# Stepwise changes to an antibody Fv designed against Cystatin-B

The target is Cystatin-B from Actinopteri: MAKVLSGGFTETMPATPEIRKICNEVKSQAEQKTNKKYVEFLALKYRSQVVAGTNYLIKVHAGGTSYLHLLVWRKLPFEGGNAVLTRVQEHHHKDDPLLPF

Starting Fv, with heavy chain (HC) and light chain (LC) each numbered sequentially: VH: EVQLVQSGAEVKKPGASVKVSCKASGYFFSNYLIHWVRQAPGQGLEWIGGIIPLLDKTFYRRKFQGRVTMTADTSTSTVYMELSSLRSEDTAVYYCARPHARSPSPFAYWGQGTLVTVSS VL: DVQVTQSPSSLSASVGDRVTITCRSSQSVLDYYGTYYLSWYLHKPGKAPQLLIYEASNRESGVPDRFSGSGSGTDFTLTISSLQPEDFATYYCQQMGKNSITFGQGTKVEIK

Here is the predicted structure of the unmutated complex.
Amino acid sequence: MAKVLSGGFTETMPATPEIRKICNEVKSQAEQKTNKKYVEFLALKYRSQVVAGTNYLIKVHAGGTSYLHLLVWRKLPFEGGNAVLTRVQEHHHKDDPLLPF
Amino acid sequence: EVQLVQSGAEVKKPGASVKVSCKASGYFFSNYLIHWVRQAPGQGLEWIGGIIPLLDKTFYRRKFQGRVTMTADTSTSTVYMELSSLRSEDTAVYYCARPHARSPSPFAYWGQGTLVTVSS
Amino acid sequence: DVQVTQSPSSLSASVGDRVTITCRSSQSVLDYYGTYYLSWYLHKPGKAPQLLIYEASNRESGVPDRFSGSGSGTDFTLTISSLQPEDFATYYCQQMGKNSITFGQGTKVEIK
């Protein structure tokens, strides 16, 4: 059973192929919100919160020393199942903790 | 720990309504979908629908559309399922259930069940 | 609605037997992100269902390792490697798809 911490999110875990696919799905949405184009956009770590669907906090390496934290909502299958980028925090460091925002 | 505690058994006549409660504890009530599933005697499990308490948003299986109403009371952490125009085939054990912490699809936590008997 | 069909509907087995139950969905349960929304439950009369396997192959915490799930696409299998006395029950598969949550009709595992 996954440990659920304050705010209903799990502990921080390494990105999986599933999480990387979700991350790639929302890349263009992130580029729109930050007004930047990313050559590298690699999910490193994540936390999850099961709600109506699932919220993910994802740490993304976006080249060089550039790290982002994404808040992504993955809808239930019977609501379409797509991922929606809710919020972005730019200018994080590699080892900054994934905190709900 | 997560607990779902349901209201007691009910005996109803055809045409009546029944309202079953499911009180949740041990987690952030408003954040999780609560499902309802039933099992009629000699039959398998059947999903009825679910509710997202925070949004007061419901999903009903088409078969039950128009006869089922689900509501939530966040102040008491309780979900209600009301089934109207009861028929004898609605005799069943009714369960509330909550998804797994890691996956929205499986029902990891179940109430103890509420027997609803519909008889003339 | 997506149809989910279990096979067999019932079986008789002895303690120690290897038991295999199959579940076939009328449509793929694989979502775009690579998740199989297919779960397995054990259900005994008078008790709530118990989750055994989620996302096709993940064993729920506290479930003995004699239970395993496998499969992909539309065809899934629950295996009990060595049946124990407490495993005599009805087993259900469950899918979550784009329009429905459905359970298979159940497989009753009885003592021979």
């Amino acid at each position: 059973m996954a440990k659920v911490l304050s705010g209903g999110f799990t502990e921080t875990m390494p990105a999986t192929p599933e999480i990387r696919k979700i991350c790639n799905e929302v890349k263009s949405q992130a580029e729109q919100k930050t007004n930047k184009k990313y050559v590298e956009f690699l999910a490193l770590k994540y936390r999850s919160q099961v709600v109506a669907g699932t919220n993910y906090l994802i740490k993304v390496h976006a080249g060089g020393t550039s790290y982002l934290h994404l808040l992504v909502w993955r809808k239930l299958p019977f609501e379409g199942g797509n991922a929606v980028l809710t919020r972005v925090q730019e200018h994080h460091h590699k080892d900054d903790p994934l905190l709900p925002f | 720990e997560v607990q779902l505690v349901q209201s007691g058994a009910e005996v109803k006549k055809p045409g009546a309504s029944v309202k079953v409660s499911c009180k949740a504890s041990g987690y952030f009530f408003s954040n999780y979908l609560i499902h309802w599933v039933r099992q009629a005697p000699g039959q398998g499990l059947e999903w009825i629908g679910g509710i997202i308490p925070l949004l007061d948003k419901t999903f009903y299986r088409r078969k039950f559309q128009g006869r089922v109403t689900m509501t939530a009371d966040t102040s008491t952490s309780t979900v209600y399922m009301e089934l109207s125009s009861l028929r004898s085939e609605d005799t069943a054990v009714y369960y509330c259930a909550r998804p797994h912490a890691r996956s929205p699809s499986p029902f990891a936590y179940w109430g103890q069940g509420t027997l609803v008997t519909v008889s003339s | 609605d997506v149809q989910v069909t279990q096979s067999p509907s019932s079986l008789s087995a002895s303690v120690g037997d290897r038991v295999t139950i199959t579940c076939r969905s009328s449509q793929s349960v694989l979502d775009y992100y690579g998740t199989y929304y297919l779960s397995w439950y054990l259900h005994k009369p008078g008790k709530a269902p118990q989750l055994l396997i989620y996302e096709a192959s993940n064993r729920e915490s506290g479930v003995p390792d004699r239970f395993s799930g496998s499969g992909s696409g539309t065809d899934f299998t629950l295996t009990i490697s060595s049946l124990q006395p407490e495993d005599f029950a009805t087993y259900y598969c469950q899918q979550m798809g784009k329009n429905s949550i459905t359970f298979g009709q159940g497989t009753k595992v009885e003592i021979k």

All structures and outcomes here are computed, so each verdict reflects a predicted interface rather than an experiment.

Step 1. HC Y32F and LC Y32F together are predicted to be neutral. The HC ring rests against target V50 with or without its hydroxyl, suggesting that the ring is what this contact needs. LC Y32 lies against target K21 and forms a backbone hydrogen bond to it, whereas phenylalanine only grazes target K21 and E25. The starting design remains the current lead.

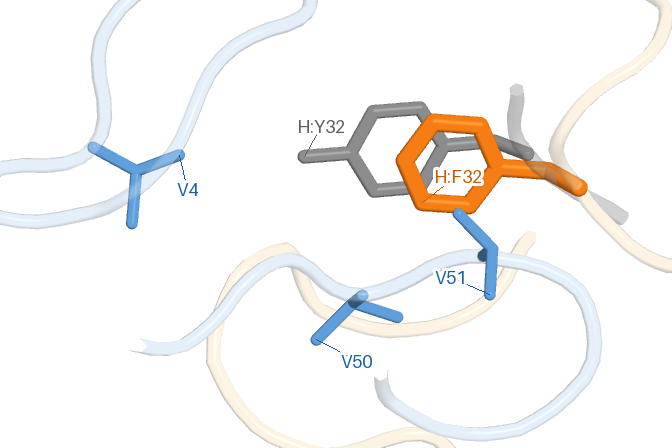
HC Y32F near target V4, V50 and V51, with the old side chain in gray, the new one in orange and target residues in blue. Here and below, any dashes link polar atoms that lie close in one sampled model; the description keeps to bonds found in a majority of the models.

Step 2. With LC Y37K and LC K98W, the design ranks worse and is set aside. In the current lead, LC Y37 hydrogen-bonds to target R74 and leans on target P77, while LC K98 merely brushes target P77 and F78. The variant cannot be placed reliably on the target, so its contacts are unknown. Replacing a hydrogen-bonding ring with a positive charge beside an arginine is a plausible cause, although the tryptophan may also contribute.

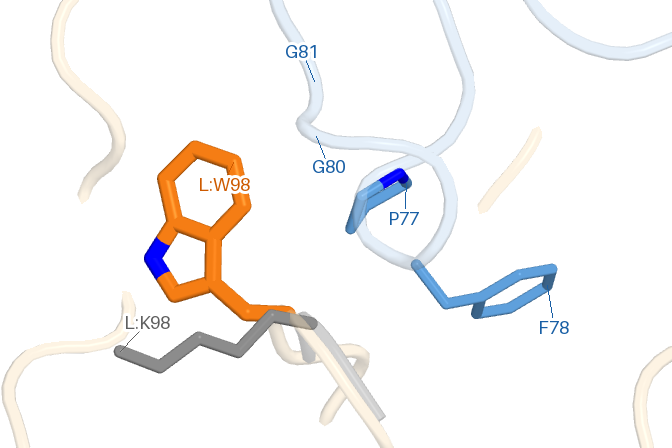
LC K98W with target P77, F78, G80 and G81.

Step 3. LC Y33I, LC G97F and LC K98Y are predicted to impair binding and are not kept. LC Y33 normally spreads across target K21, I22, E25, R74 and N82 and hydrogen-bonds to the backbone of target A83. LC G97 and K98 skim target P77 and F78. No dependable arrangement emerges for the variant. Isoleucine may cover too little surface, or the new rings may crowd the target loop.

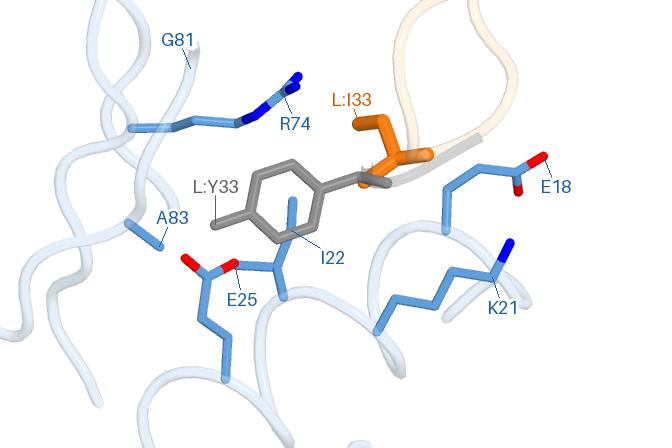
LC Y33I among target residues including K21, I22, E25, R74 and A83.

Step 4. When HC N31K, HC R102H, LC K98R and LC N99G are combined, the modelled interaction gets weaker. Of the original residues, only HC N31 makes firm contact, with target V51. HC R102 lightly touches target E11, M13 and V50, LC K98 is peripheral, and LC N99 has no consistent partner. The variant's placement is uncertain, so the contacts do not identify a cause. The current lead stands.

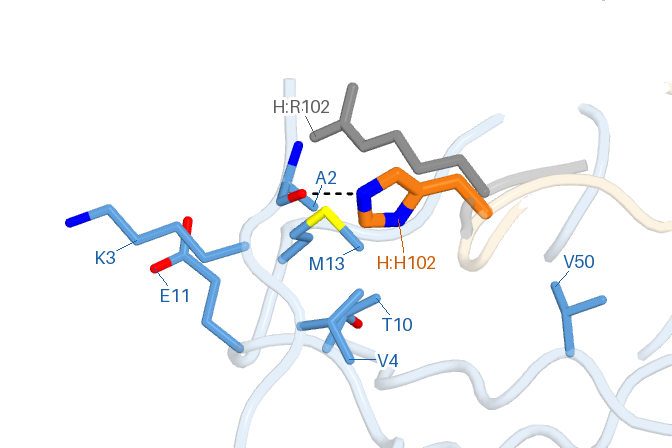
HC R102H near target residues including V4, E11, M13 and V50.

Step 5. The set HC F28N, HC Y32F, HC R102P and HC P104Y is predicted to be deleterious and is dropped. It removes the HC F28 ring that lies over target G7. It also moves a proline within CDR-H3, where HC P104 sits loosely beside target V50, G53, T54 and L76. Because proline restricts the backbone, the loop may change shape, but there is no reliable model of the complex to confirm this.

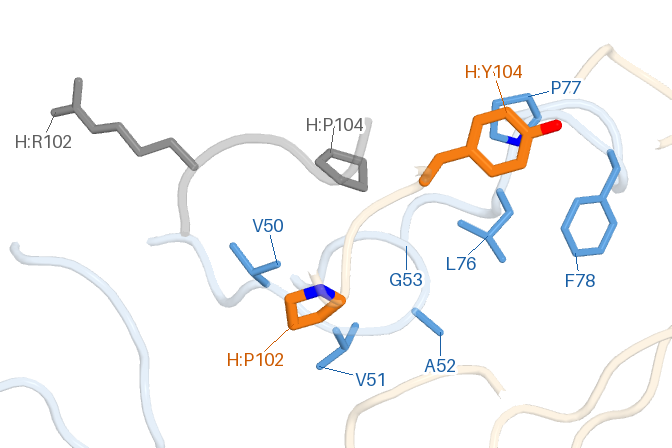
HC P104Y and HC R102P with target V50 to G53 and L76 to F78.

Step 6. A design carrying HC F28N, HC Y32F, LC K98Y and LC N99G is predicted to bind worse. Its position on the target is again unresolved. HC Y32F preserves contact with target V50 in step 1, so suspicion falls more on the loss of the ring at target G7 or on the CDR-L3 changes. The starting design is still the current lead.

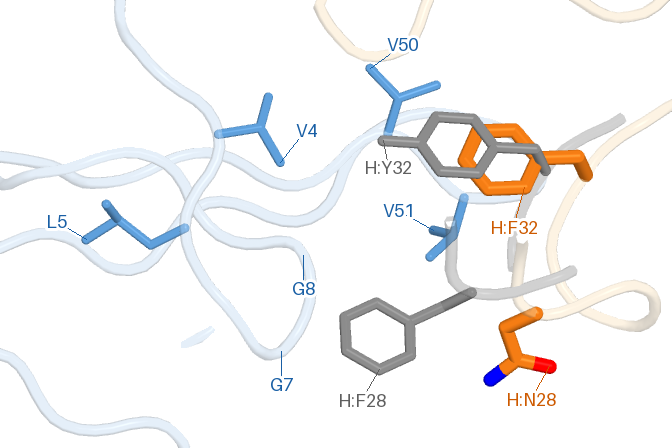
HC Y32F and HC F28N near target residues including V4, G7, V50 and V51.

Step 7. HC H100S alone is predicted to improve binding and gives the new current lead. Histidine and serine both make only glancing contact with target V50, and the differences appear elsewhere. HC A101 now meets target V4, HC R102 meets target M1, and HC P104 settles against target V50. Meanwhile, HC F28 leaves target G7, and LC Y32 loses its backbone hydrogen bond to target K21. The smaller side chain probably lets CDR-H3 fit more closely.

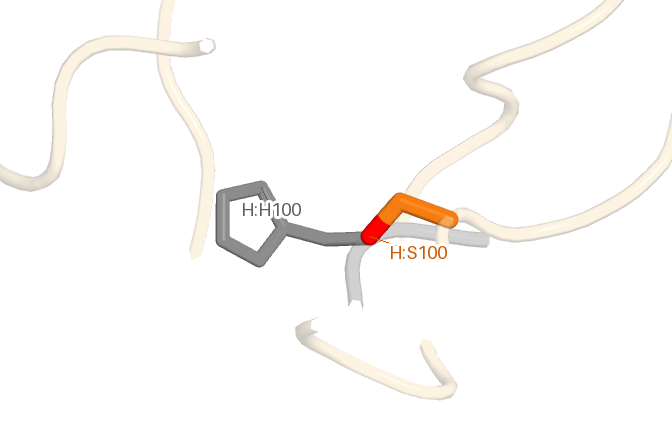
HC H100S, with no target residue near enough to be drawn.

Step 8. Adding HC N31Y, LC T35S and LC R59M yields a design that ranks worse, and none is retained. HC Y31 keeps the contact with target V51 and the main-chain hydrogen bond to target A52. LC S35 still hydrogen-bonds to target E18 and R74, and LC position 59 stays at the fringe of target M1. HC Y32 even gains a hydrogen bond to the backbone of target V50. These contacts do not explain the decline.

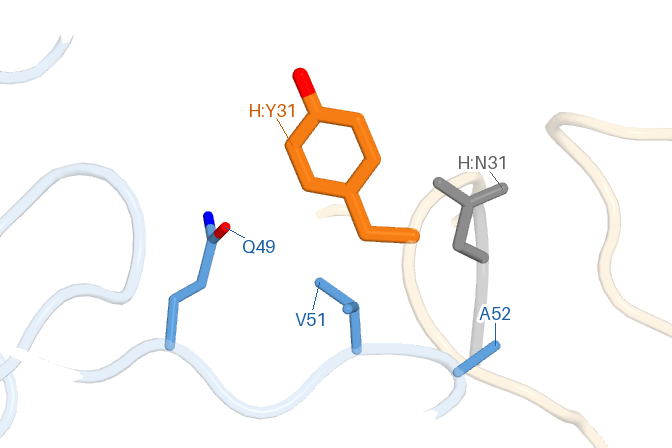
HC N31Y with target Q49, V51 and A52.

Step 9. With HC Y32F, HC R102F and LC S100G, the modelled interaction gets stronger, and all three enter the current lead. HC R102 lies along target M1 and hydrogen-bonds to the backbone of target A2, whereas phenylalanine makes a nonpolar contact with target V4. HC F32 stays on target V50, and LC position 100 remains marginal to target F78. The new contact with valine may help, but its effect is not isolated.

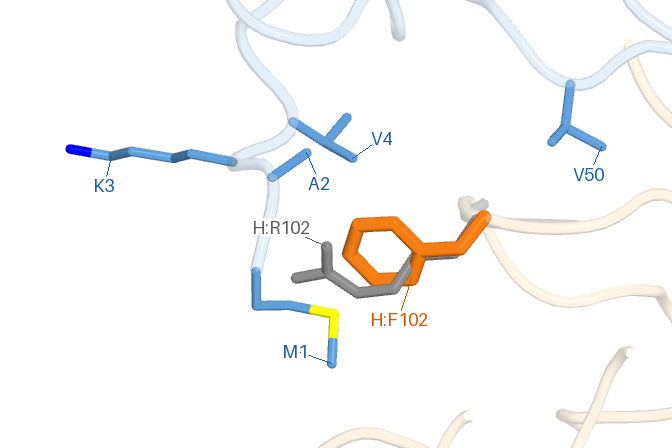
HC R102F with target M1, A2, K3, V4 and V50.

Step 10. The single change LC Y37P is predicted to be deleterious, so tyrosine stays. Proline keeps neither the hydrogen bond to target R74 nor the contact with target P77. Nearby, LC T35 trades its hydrogen bond to target E18 for simple contact, and HC P104 disengages from target L76. As in step 2, the outcome fits a need for a ring that reaches target P77, though proline may also distort CDR-L1.

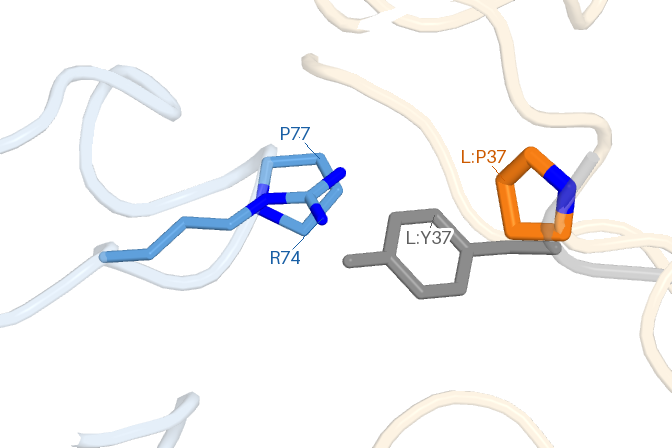
LC Y37P with target R74 and P77.

Step 11. The variant with HC P104I and LC G97Y ranks far worse and is discarded. Isoleucine retains the proline's contacts with target G53 and L76 and adds target P77, while LC Y97, like glycine, hardly engages target P77 and F78. Target L76 exchanges LC M96 for HC L33 as a partner, and HC W47 reaches target F78. The contacts alone do not account for so large a drop. Proline and glycine may instead be maintaining the shapes of their loops.

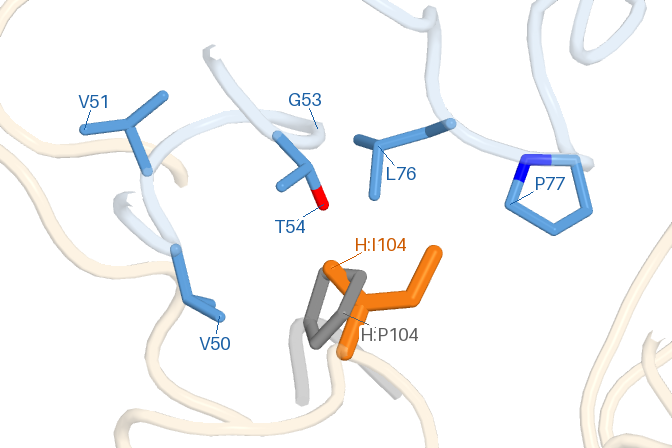
HC P104I near target residues including V50, G53, L76 and P77.

Step 12. With HC F102H and LC Y33F, the design is predicted to bind better and becomes the current lead. HC position 102 switches from target V4 back to target M1. LC F33 gives up the tyrosine's hydrogen bonds to target E25 and the A83 backbone, but still covers target K21, I22, E25 and R74 and now lies against N82 and A83 too. HC P99 gains contact with target V50, and LC Y37 loses its hydrogen bond to target R74. The hydroxyl at LC position 33 thus appears dispensable, although either change could supply the gain.

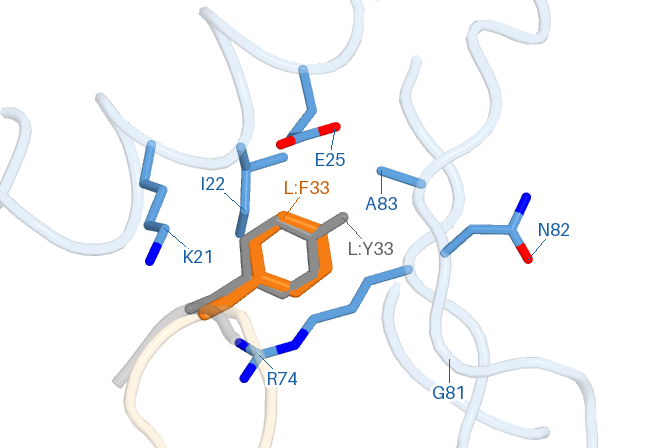
LC Y33F among target residues including K21, I22, E25, R74, N82 and A83.

Step 13. HC S100G, LC F33L and LC K98I are together predicted to impair binding, leaving the current lead in place. Leucine reaches target K21, I22 and R74 but no longer E25, N82 or A83. Neighbouring LC Y32 loses its contact and backbone hydrogen bond with target K21, both present in the current lead. HC position 100 still only skirts target V50, and LC I98 gains a hold on target P77. Reduced coverage by CDR-L1 is a likely cause, as leucine lacks the ring's broad face.

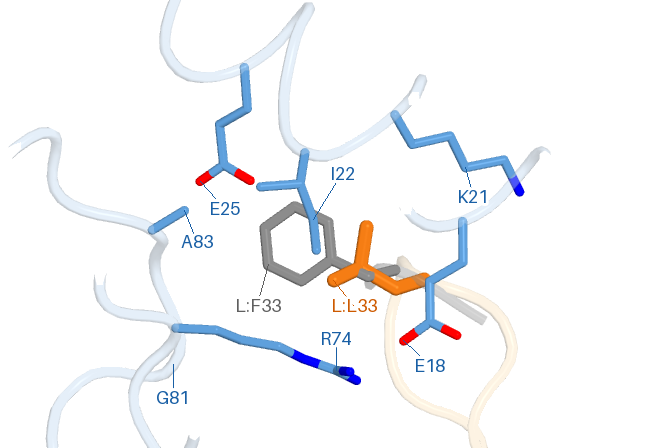
LC F33L among target residues including K21, I22, E25, R74 and A83.

Step 14. LC L30Q leaves the ranking about the same and is not adopted. Neither leucine nor glutamine has a lasting contact with the target, which probably explains why a polar side chain is tolerated here. HC P99 loses its contact with target V50 at no evident cost.

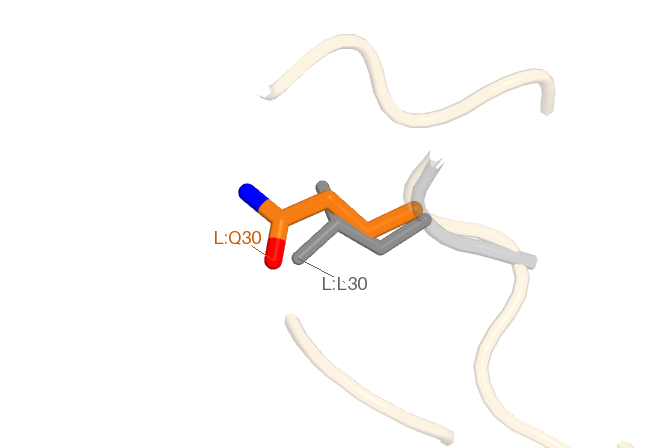
LC L30Q, with no target residue close enough to show.

Step 15. With LC F33S and LC S61R, the modelled interaction gets much weaker, and both are rejected. Serine only brushes target E18, I22 and R74, where the ring makes broad contact, while LC position 61 remains at the edge of target M1. The HC also loses contacts with target V50, L76 and F78. New interactions fail to compensate: a salt bridge from HC K57 to target E79, contact between LC Y32 and target G81, and a main-chain hydrogen bond from LC G97 to target F78. Loss of the ring is the likelier cause, consistent with steps 3 and 13.

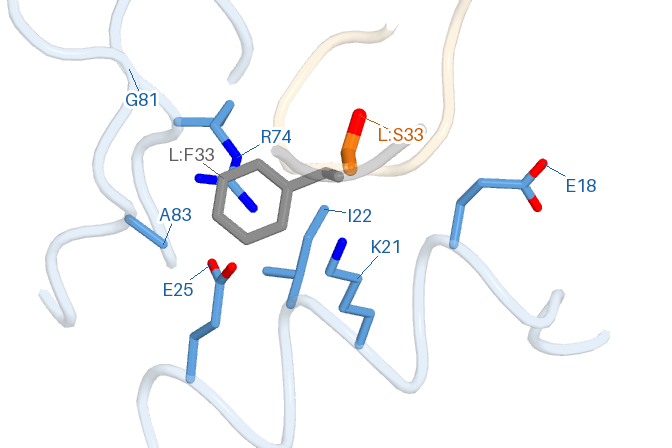
LC F33S among target residues including E18, K21, I22, E25 and R74.

Step 16. The combination of HC N31K, HC L55Y, HC P99A and LC I101V ranks better and is carried forward. HC K31 preserves the contact with target V51 and the main-chain hydrogen bond to target A52, and HC position 55 has no steady partner before or after. The smaller HC A99 and LC V101 draw back from target V50 and F78, respectively, while LC G97 gains a main-chain hydrogen bond to target F78. Trimming these side chains may let the backbones approach, but no single change can be credited. HC N31K also appears in the lower-ranked design of step 4, showing how little a group's outcome says about each member.

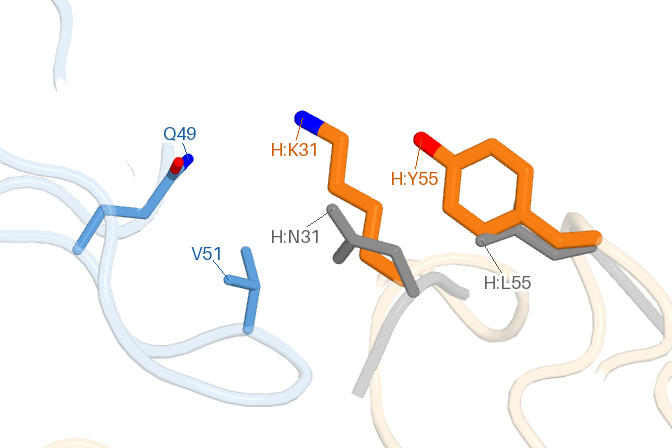
HC N31K and HC L55Y with target Q49 and V51.

The design from step 16 is the best overall, ranking far better than the start with a confidently predicted interface. It carries HC N31K, Y32F, L55Y, P99A, H100S and R102H, together with LC Y33F, S100G and I101V.

Final sequence: VH: EVQLVQSGAEVKKPGASVKVSCKASGYFFSKFLIHWVRQAPGQGLEWIGGIIPLYDKTFYRRKFQGRVTMTADTSTSTVYMELSSLRSEDTAVYYCARASAHSPSPFAYWGQGTLVTVSS VL: DVQVTQSPSSLSASVGDRVTITCRSSQSVLDYFGTYYLSWYLHKPGKAPQLLIYEASNRESGVPDRFSGSGSGTDFTLTISSLQPEDFATYYCQQMGKNGVTFGQGTKVEIK

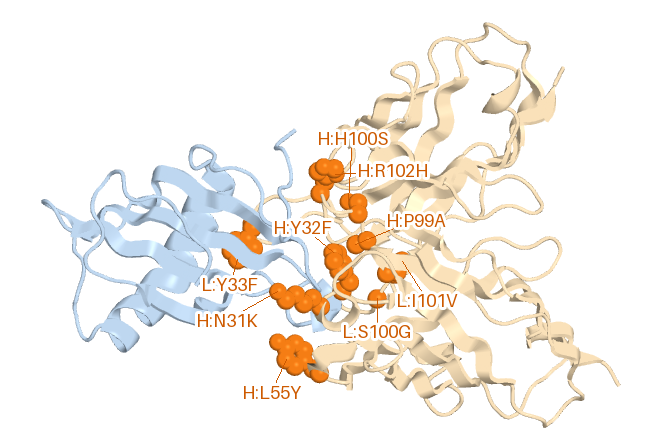
The whole final complex, with the target in pale blue, the binder in pale orange and side chains that differ from the start as orange spheres.

For this target, the predictions favor an aromatic ring at LC position 33, spanning the target helix at K21, I22 and E25 and reaching target R74, N82 and A83. Phenylalanine suffices. Beside it, polar side chains meet the target's charges: acidic LC D31 forms a salt bridge with target R74, and LC T35 hydrogen-bonds to target E18 and R74. The target's L76 to F78 segment suits nonpolar or ring-bearing partners, supplied by LC Y37 and M96 and by HC L33, H35, F59 and P104. Target V50 to G53 is covered by HC K31, F32, L33, I52 and P104, largely through nonpolar contact. Main-chain hydrogen bonds join HC K31 to target A52 and LC G97 to target F78.

The predictions also favor serine over histidine at HC position 100, the only gain traced to a single change. They disfavor removing the LC Y37 ring and, on the evidence of combined changes, placing aliphatic or small residues at LC position 33, putting bulky rings at LC position 97, or replacing HC P104 or LC K98.